Substitutions in a minibinder against UPF0311 protein NTCA1_06640

The target is UPF0311 protein NTCA1_06640 from Alphaproteobacteria.

Target sequence: MNTGPAAPAPTLDYAFSARVALLDPIDHGIVEGRRRRFVPISGGVVGGPRLEGVVLPGGGDWQAIGSDGSTLVDAHYALQARDGTVIDVRNAGVRMASVEVSDRIARGDPVDPGSYYFRTAPRFEVRDGPHAWLRQTMFIARGVRYPDEVVIDFYQVG

Starting binder sequence: VDKEKLVMYAELIDQNIKDPKKALKVFRNALSMLVPDKEEFDKYYKNYEEHLEKGGEADLYEVFN

All structures and binding effects described here are computed predictions, and none has been measured.

The first mutant is Lys25→Arg, in the binder's second helix. Lys25 rests against target Ala21 and Asp148, with a salt bridge to Asp148 and a hydrogen bond to its backbone. Predicted binding is stronger, and the mutant becomes the template, the best design so far and the basis for further substitutions. Arg25 gives up the packing and the hydrogen bond but pairs with both Asp148 and Glu149. Binder Arg28 also reaches Asp148, and binder Asn29 gains contacts with target Val45 and the Arg19 backbone. The added charge pairing may explain the gain.

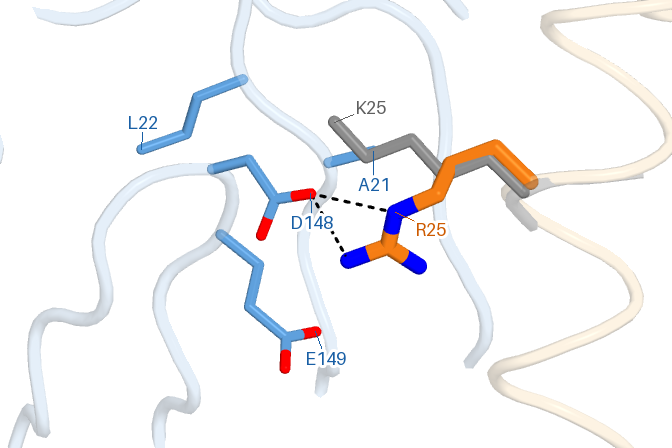
Lys25→Arg beside target Ala21, Leu22, Asp148 and Glu149, with the old side chain gray, the new one orange and target residues blue. In every panel, a dashed line is a polar contact in that particular model; the text goes by what most predictions agree on, which may be fewer bonds.

One turn along the helix comes Asn29→Leu. Asn29 lies on target Arg19 and Val45 and hydrogen bonds to the Arg19 backbone. The substitution is predicted to improve binding and is kept. Leu29 lies across Arg19, Ala21 and Glu149. Binder Arg25 recovers Ala21 and bonds to the backbones of Leu22 and Asp148, while the Arg25–Glu149 and Arg28–Asp148 salt bridges disappear. An uncharged side chain long enough to cover Ala21 seems to suit this strand surface.

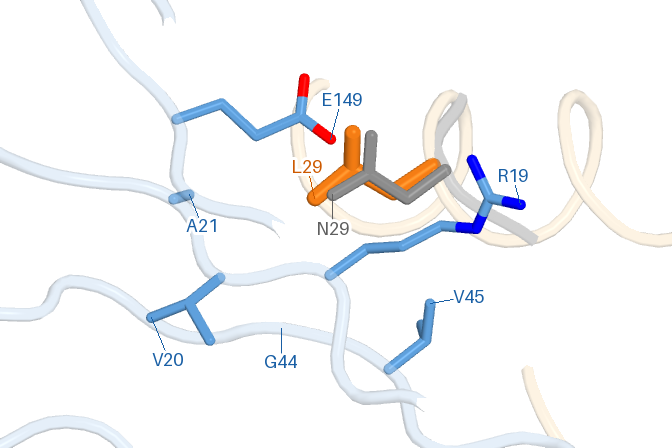
Asn29→Leu with target Arg19, Val20, Ala21, Val45 and Glu149.

Lys5→Asn/Leu12→Ile alters the binder's first helix, where Lys5 forms a salt bridge with target Glu52 and Leu12 sits on target Gly53 and Val54. The mutant scores far below the template, and no reliable complex is predicted. Asparagine lacks the charge, and isoleucine branches close to the backbone, so either could be responsible.

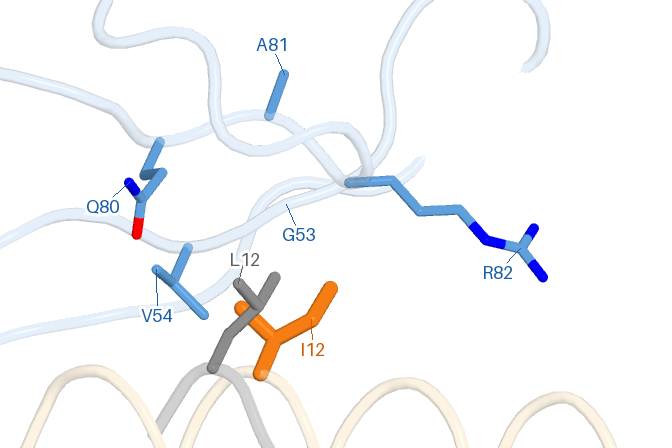
Leu12→Ile with target Gly53, Val54, Gln80 and Arg82.

Met8→Phe/Leu12→Val replaces the methionine that leans on target Arg82, along with the same leucine over Gly53 and Val54. Predicted binding is much weaker, and the binder's placement is uncertain. The ring may be too bulky or the valine too short, but their effects cannot be separated.

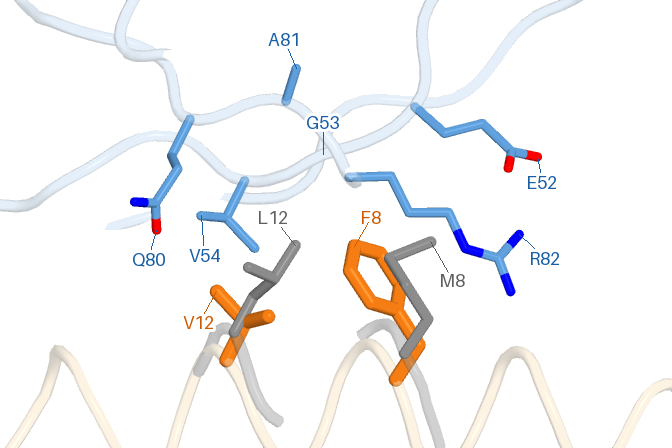
Met8→Phe/Leu12→Val with target Glu52, Gly53, Val54 and Arg82.

Leu12→Trp changes only the residue covering target Gly53 and Val54. It is predicted to impair binding severely. No dependable binding mode emerges, possibly because the rigid indole cannot fit where the helix runs close to the strand.

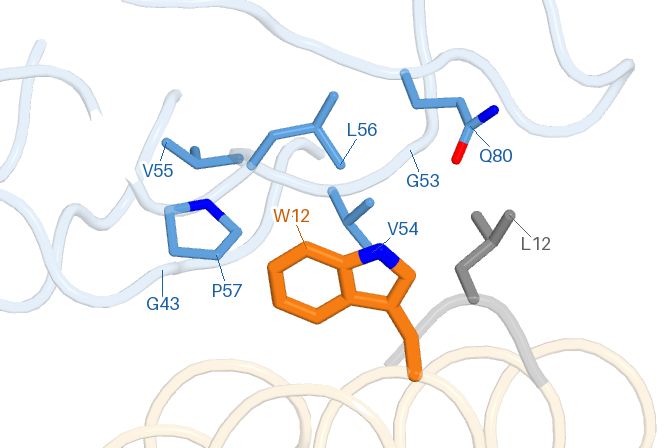
Leu12→Trp with target Gly53, Val54, Leu56 and Gln80.

In the loop between the binder's helices, Ile17→Leu replaces a contact with target Pro57. The mutant scores level with the template, which keeps isoleucine. Leu17 meets the same proline, suggesting that this nonpolar contact accepts either shape.

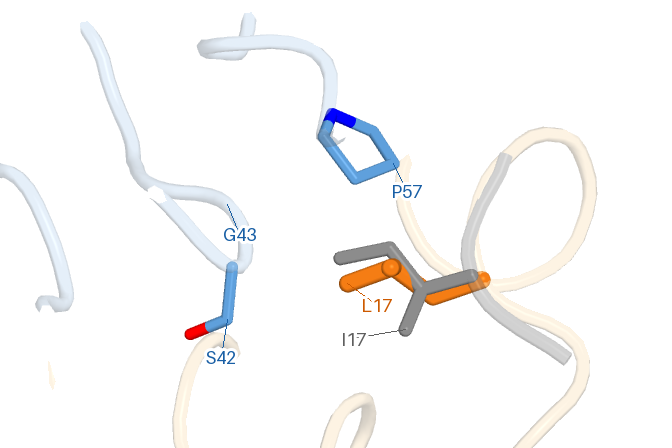
Ile17→Leu with target Ser42, Gly43 and Pro57.

Lys5→His substitutes the lysine that lies along target Glu52 and pairs with its charge. The mutant is inferior by the score and is dropped. His5 makes a hydrogen bond to Glu52 but no salt bridge. A shorter, mostly neutral side chain is probably a poorer partner for the carboxylate.

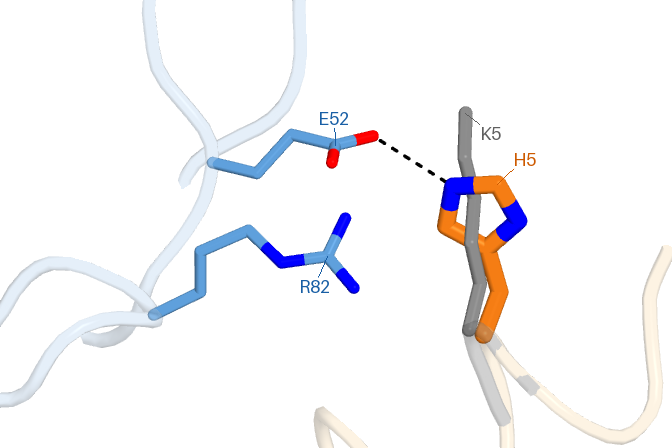
Lys5→His with target Glu52 and Arg82.

Asn16→Arg falls at the end of the first helix, where Asn16 touches target Leu56 and hydrogen bonds to target Gln80. Predicted binding is weaker. Arg16 keeps both interactions and adds packing against Gln80, so the contacts do not explain the loss. A long, charged side chain with no acidic partner may carry a cost.

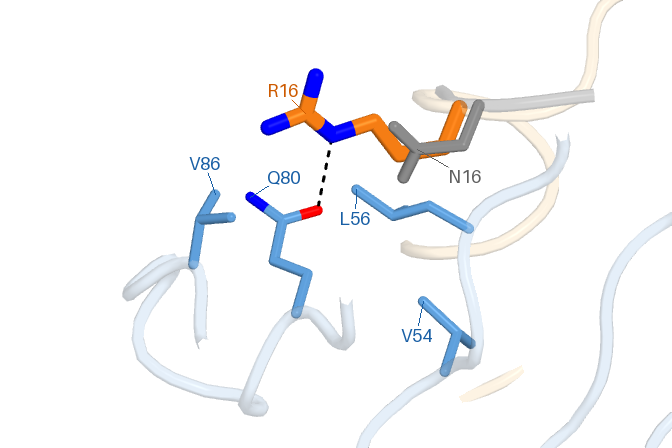
Asn16→Arg with target Val54, Leu56, Gln80 and Val86.

Leu12→Met/Ser32→Lys involves both helices. Leu12 covers target Gly53 and Val54, whereas Ser32 has no consistent contact with the target. The pair is predicted to strengthen binding and enters the template. Met12 retains Gly53 and Val54 and extends to Gln80 and Arg82, plausibly because it is slender and flexible. Lys32 forms a salt bridge with Glu149 and lies against Arg19, despite their shared positive charge. Either substitution, or both, could supply the gain.

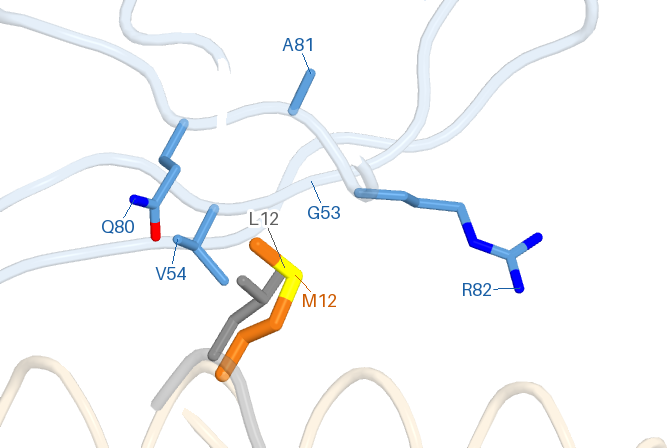
Leu12→Met with target Gly53, Val54, Gln80 and Arg82.

Ala30→Phe enlarges a second-helix residue that only grazes target Val45. This mutant is far inferior by the score. Phe30 does pack against Val45, but binder Arg25 loses its salt bridge to Asp148. The ring may shift the helix enough to disturb a contact more than a turn away.

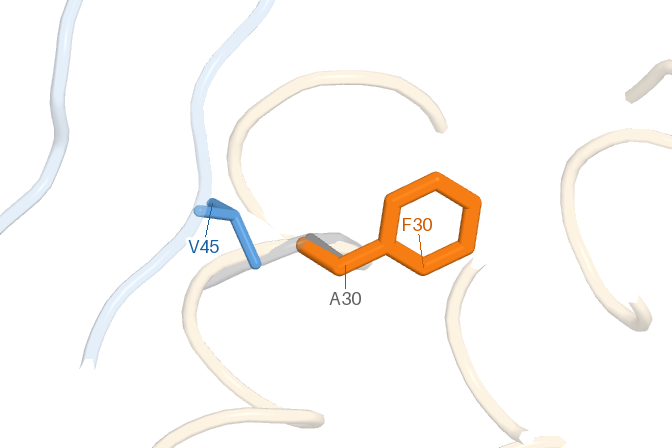
Ala30→Phe with target Val45.

Leu29→Gln puts a polar residue in place of the leucine spanning target Arg19, Val20, Ala21 and Glu149. Predicted binding is essentially unchanged, and leucine stays. Gln29 still rests on Arg19 and Ala21, and it hydrogen bonds to Glu149 and the Arg19 backbone. These bonds may offset the lost nonpolar contact.

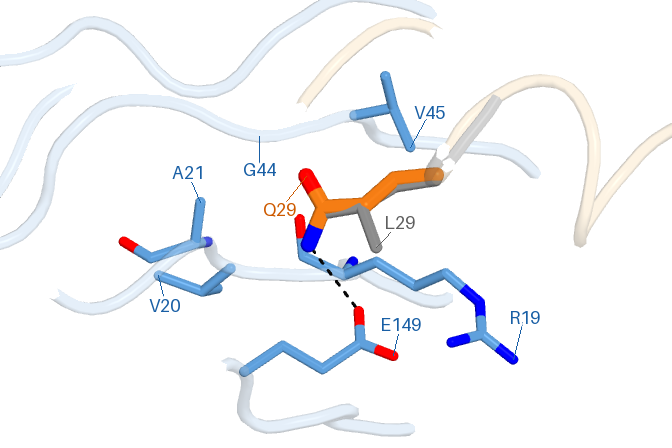
Leu29→Gln with target Arg19, Val20, Ala21 and Glu149.

Leu29→Lys places a charge on that same patch, from target Arg19 to Ala21 and Glu149. The substitution is predicted to weaken binding greatly, and the model cannot position the binder with confidence. Since leucine and glutamine both fit, the likely problem is a positive charge crowded among target Arg19 and binder Arg25 and Lys32.

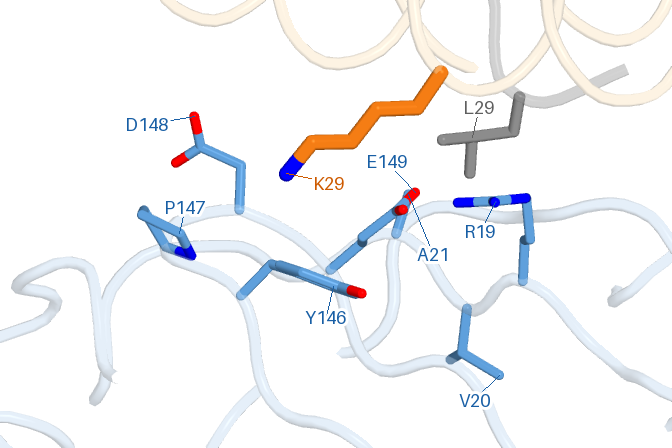
Leu29→Lys with target Arg19, Ala21, Asp148 and Glu149.

Leu34→Tyr changes a second-helix residue that makes no lasting contact with the target. The score hardly moves, and the template stands. Tyr34 brushes target Val46, Gly47, Gly48 and Glu52, while binder Met33 loses its contact with Val46. Such glancing contacts apparently add little.

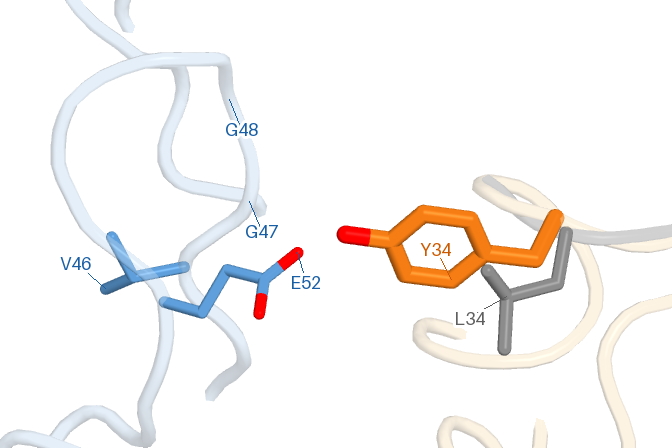
Leu34→Tyr with target Val46, Gly47, Gly48 and Glu52.

Asn16→Ile removes the amide that bonds to target Gln80 beside Leu56. The mutant is comparable to the template by the score and is not adopted. Ile16 lies on Val54 and Leu56, so nonpolar packing seems able to stand in for the hydrogen bond.

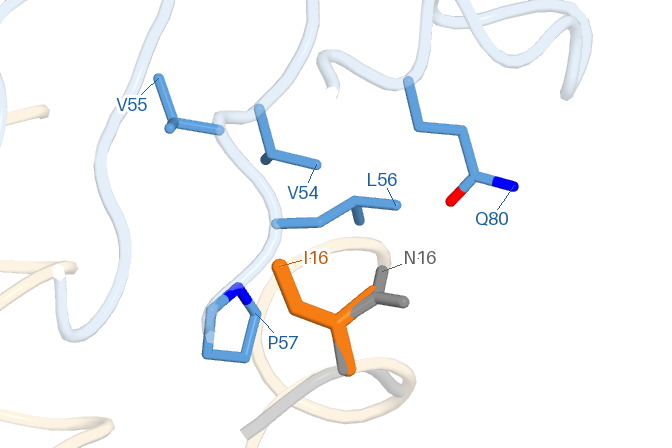
Asn16→Ile with target Val54, Leu56 and Gln80.

Met12→Phe replaces the side chain reaching across target Gly53, Val54, Gln80 and Arg82. It scores far below the template and yields no trustworthy complex. Together with the tryptophan result, this suggests that the site accommodates flexible nonpolar chains but not aromatic rings.

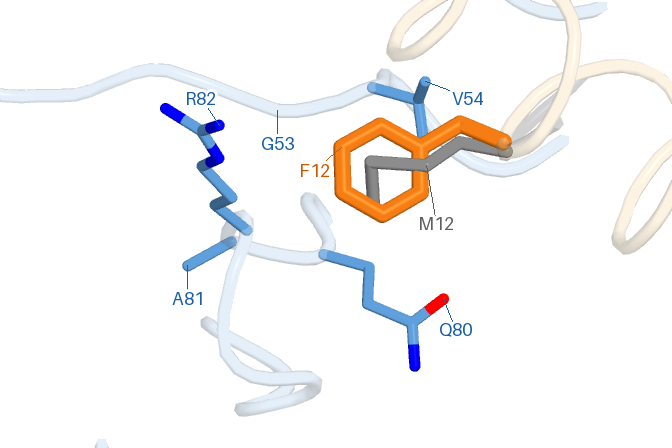
Met12→Phe with target Gly53, Val54, Gln80 and Arg82.

Met8→Gln exchanges the methionine against target Arg82 for a polar residue of similar length. Predicted binding is far weaker. Gln8 hydrogen bonds to Arg82, but the packing there is gone, and binder Met12 and Met33 lose contact with Gln80 and Val46, respectively. Nonpolar contact at position 8 probably helps seat the binder in a way that an exposed hydrogen bond cannot.

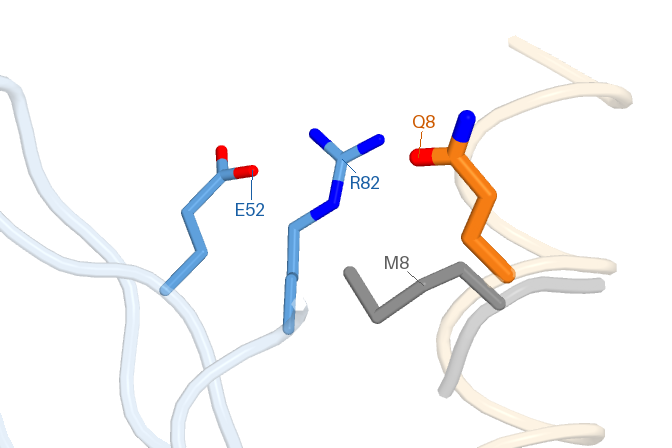
Met8→Gln with target Glu52 and Arg82.

Arg25→Lys restores the starting residue at this position. Arg25 now touches target Ala21 and Asp148, forms a salt bridge with Asp148 and bonds to the backbones of Leu22 and Asp148. The predicted effect is negligible, and arginine remains. Lys25 reproduces all these contacts. Arginine's earlier advantage may have depended on its bridge to Glu149, which was lost when Leu29 arrived.

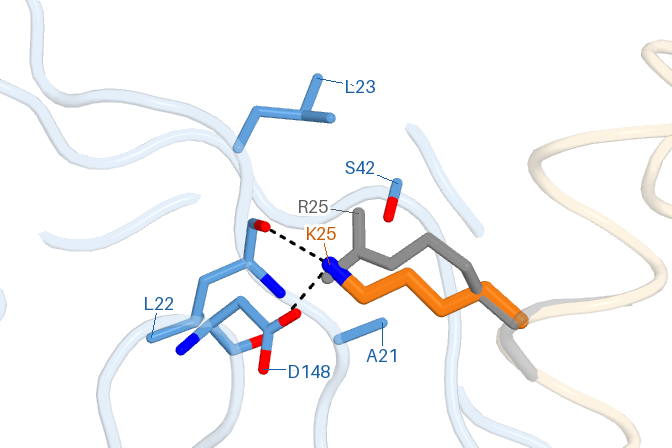
Arg25→Lys with target Ala21, Leu22 and Asp148.

Val26→Thr adds a hydroxyl to the small second-helix residue lying over target Gly43 and Gly44. The mutant scores about the same as the template and is not carried forward. Thr26 keeps only Gly44, and binder Lys32 no longer packs against Arg19. Threonine's similar size and branching probably explain the tolerance.

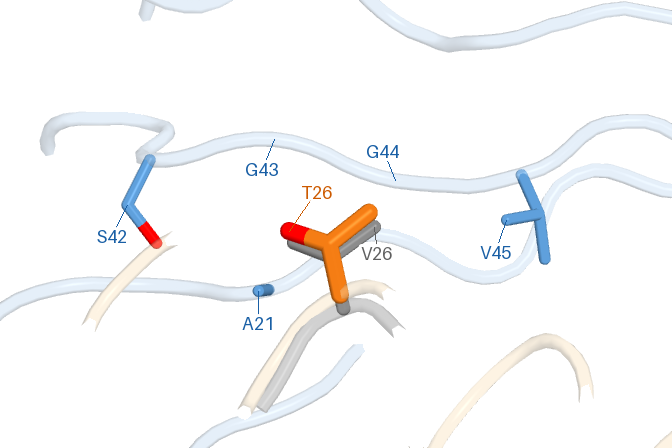
Val26→Thr with target Gly43, Gly44 and Val45.

The best design is Leu12→Met/Lys25→Arg/Asn29→Leu/Ser32→Lys. It scores far above the starting binder, and its interface is predicted with confidence.

Final binder sequence: VDKEKLVMYAEMIDQNIKDPKKALRVFRLALKMLVPDKEEFDKYYKNYEEHLEKGGEADLYEVFN

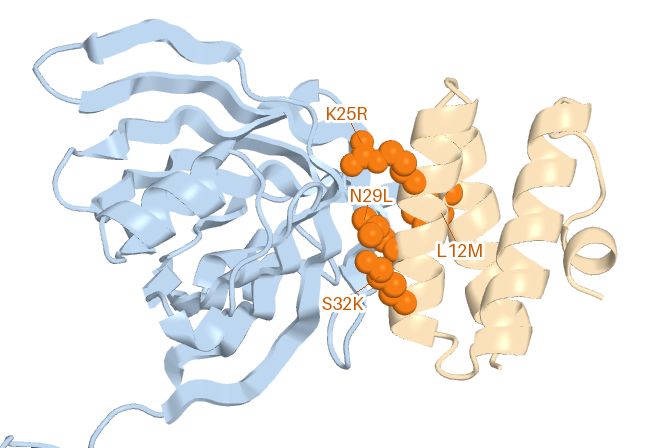
The final complex, with the target pale blue, the binder pale orange and the side chains that differ from the start as orange spheres.

The predictions favor two helices that lay nonpolar side chains on the target's strands and offer positive charges to nearby acidic residues. On the binder's first helix, they favor lysine at 5 for target Glu52, methionine at 8 against Arg82, and methionine or leucine at 12 over Gly53 and Val54. Position 16 accepts asparagine or isoleucine near target Leu56, and position 17 accepts isoleucine or leucine on Pro57. Binder Tyr9, which bonds to the target's Val46 backbone, and Met33, which covers Val45 to Gly47, also carry the interface but were not varied.

On the second helix, the predictions favor arginine or lysine at 25 for target Asp148, valine or threonine at 26 over Gly44, uncharged leucine or glutamine at 29 over Arg19 and Ala21, and a small residue at 30. Lysine at 32 pairs with target Glu149, though it was tested only alongside Met12. They disfavor aromatic rings at 12 and 30, positive charge at 16 and 29, histidine at 5 and glutamine at 8.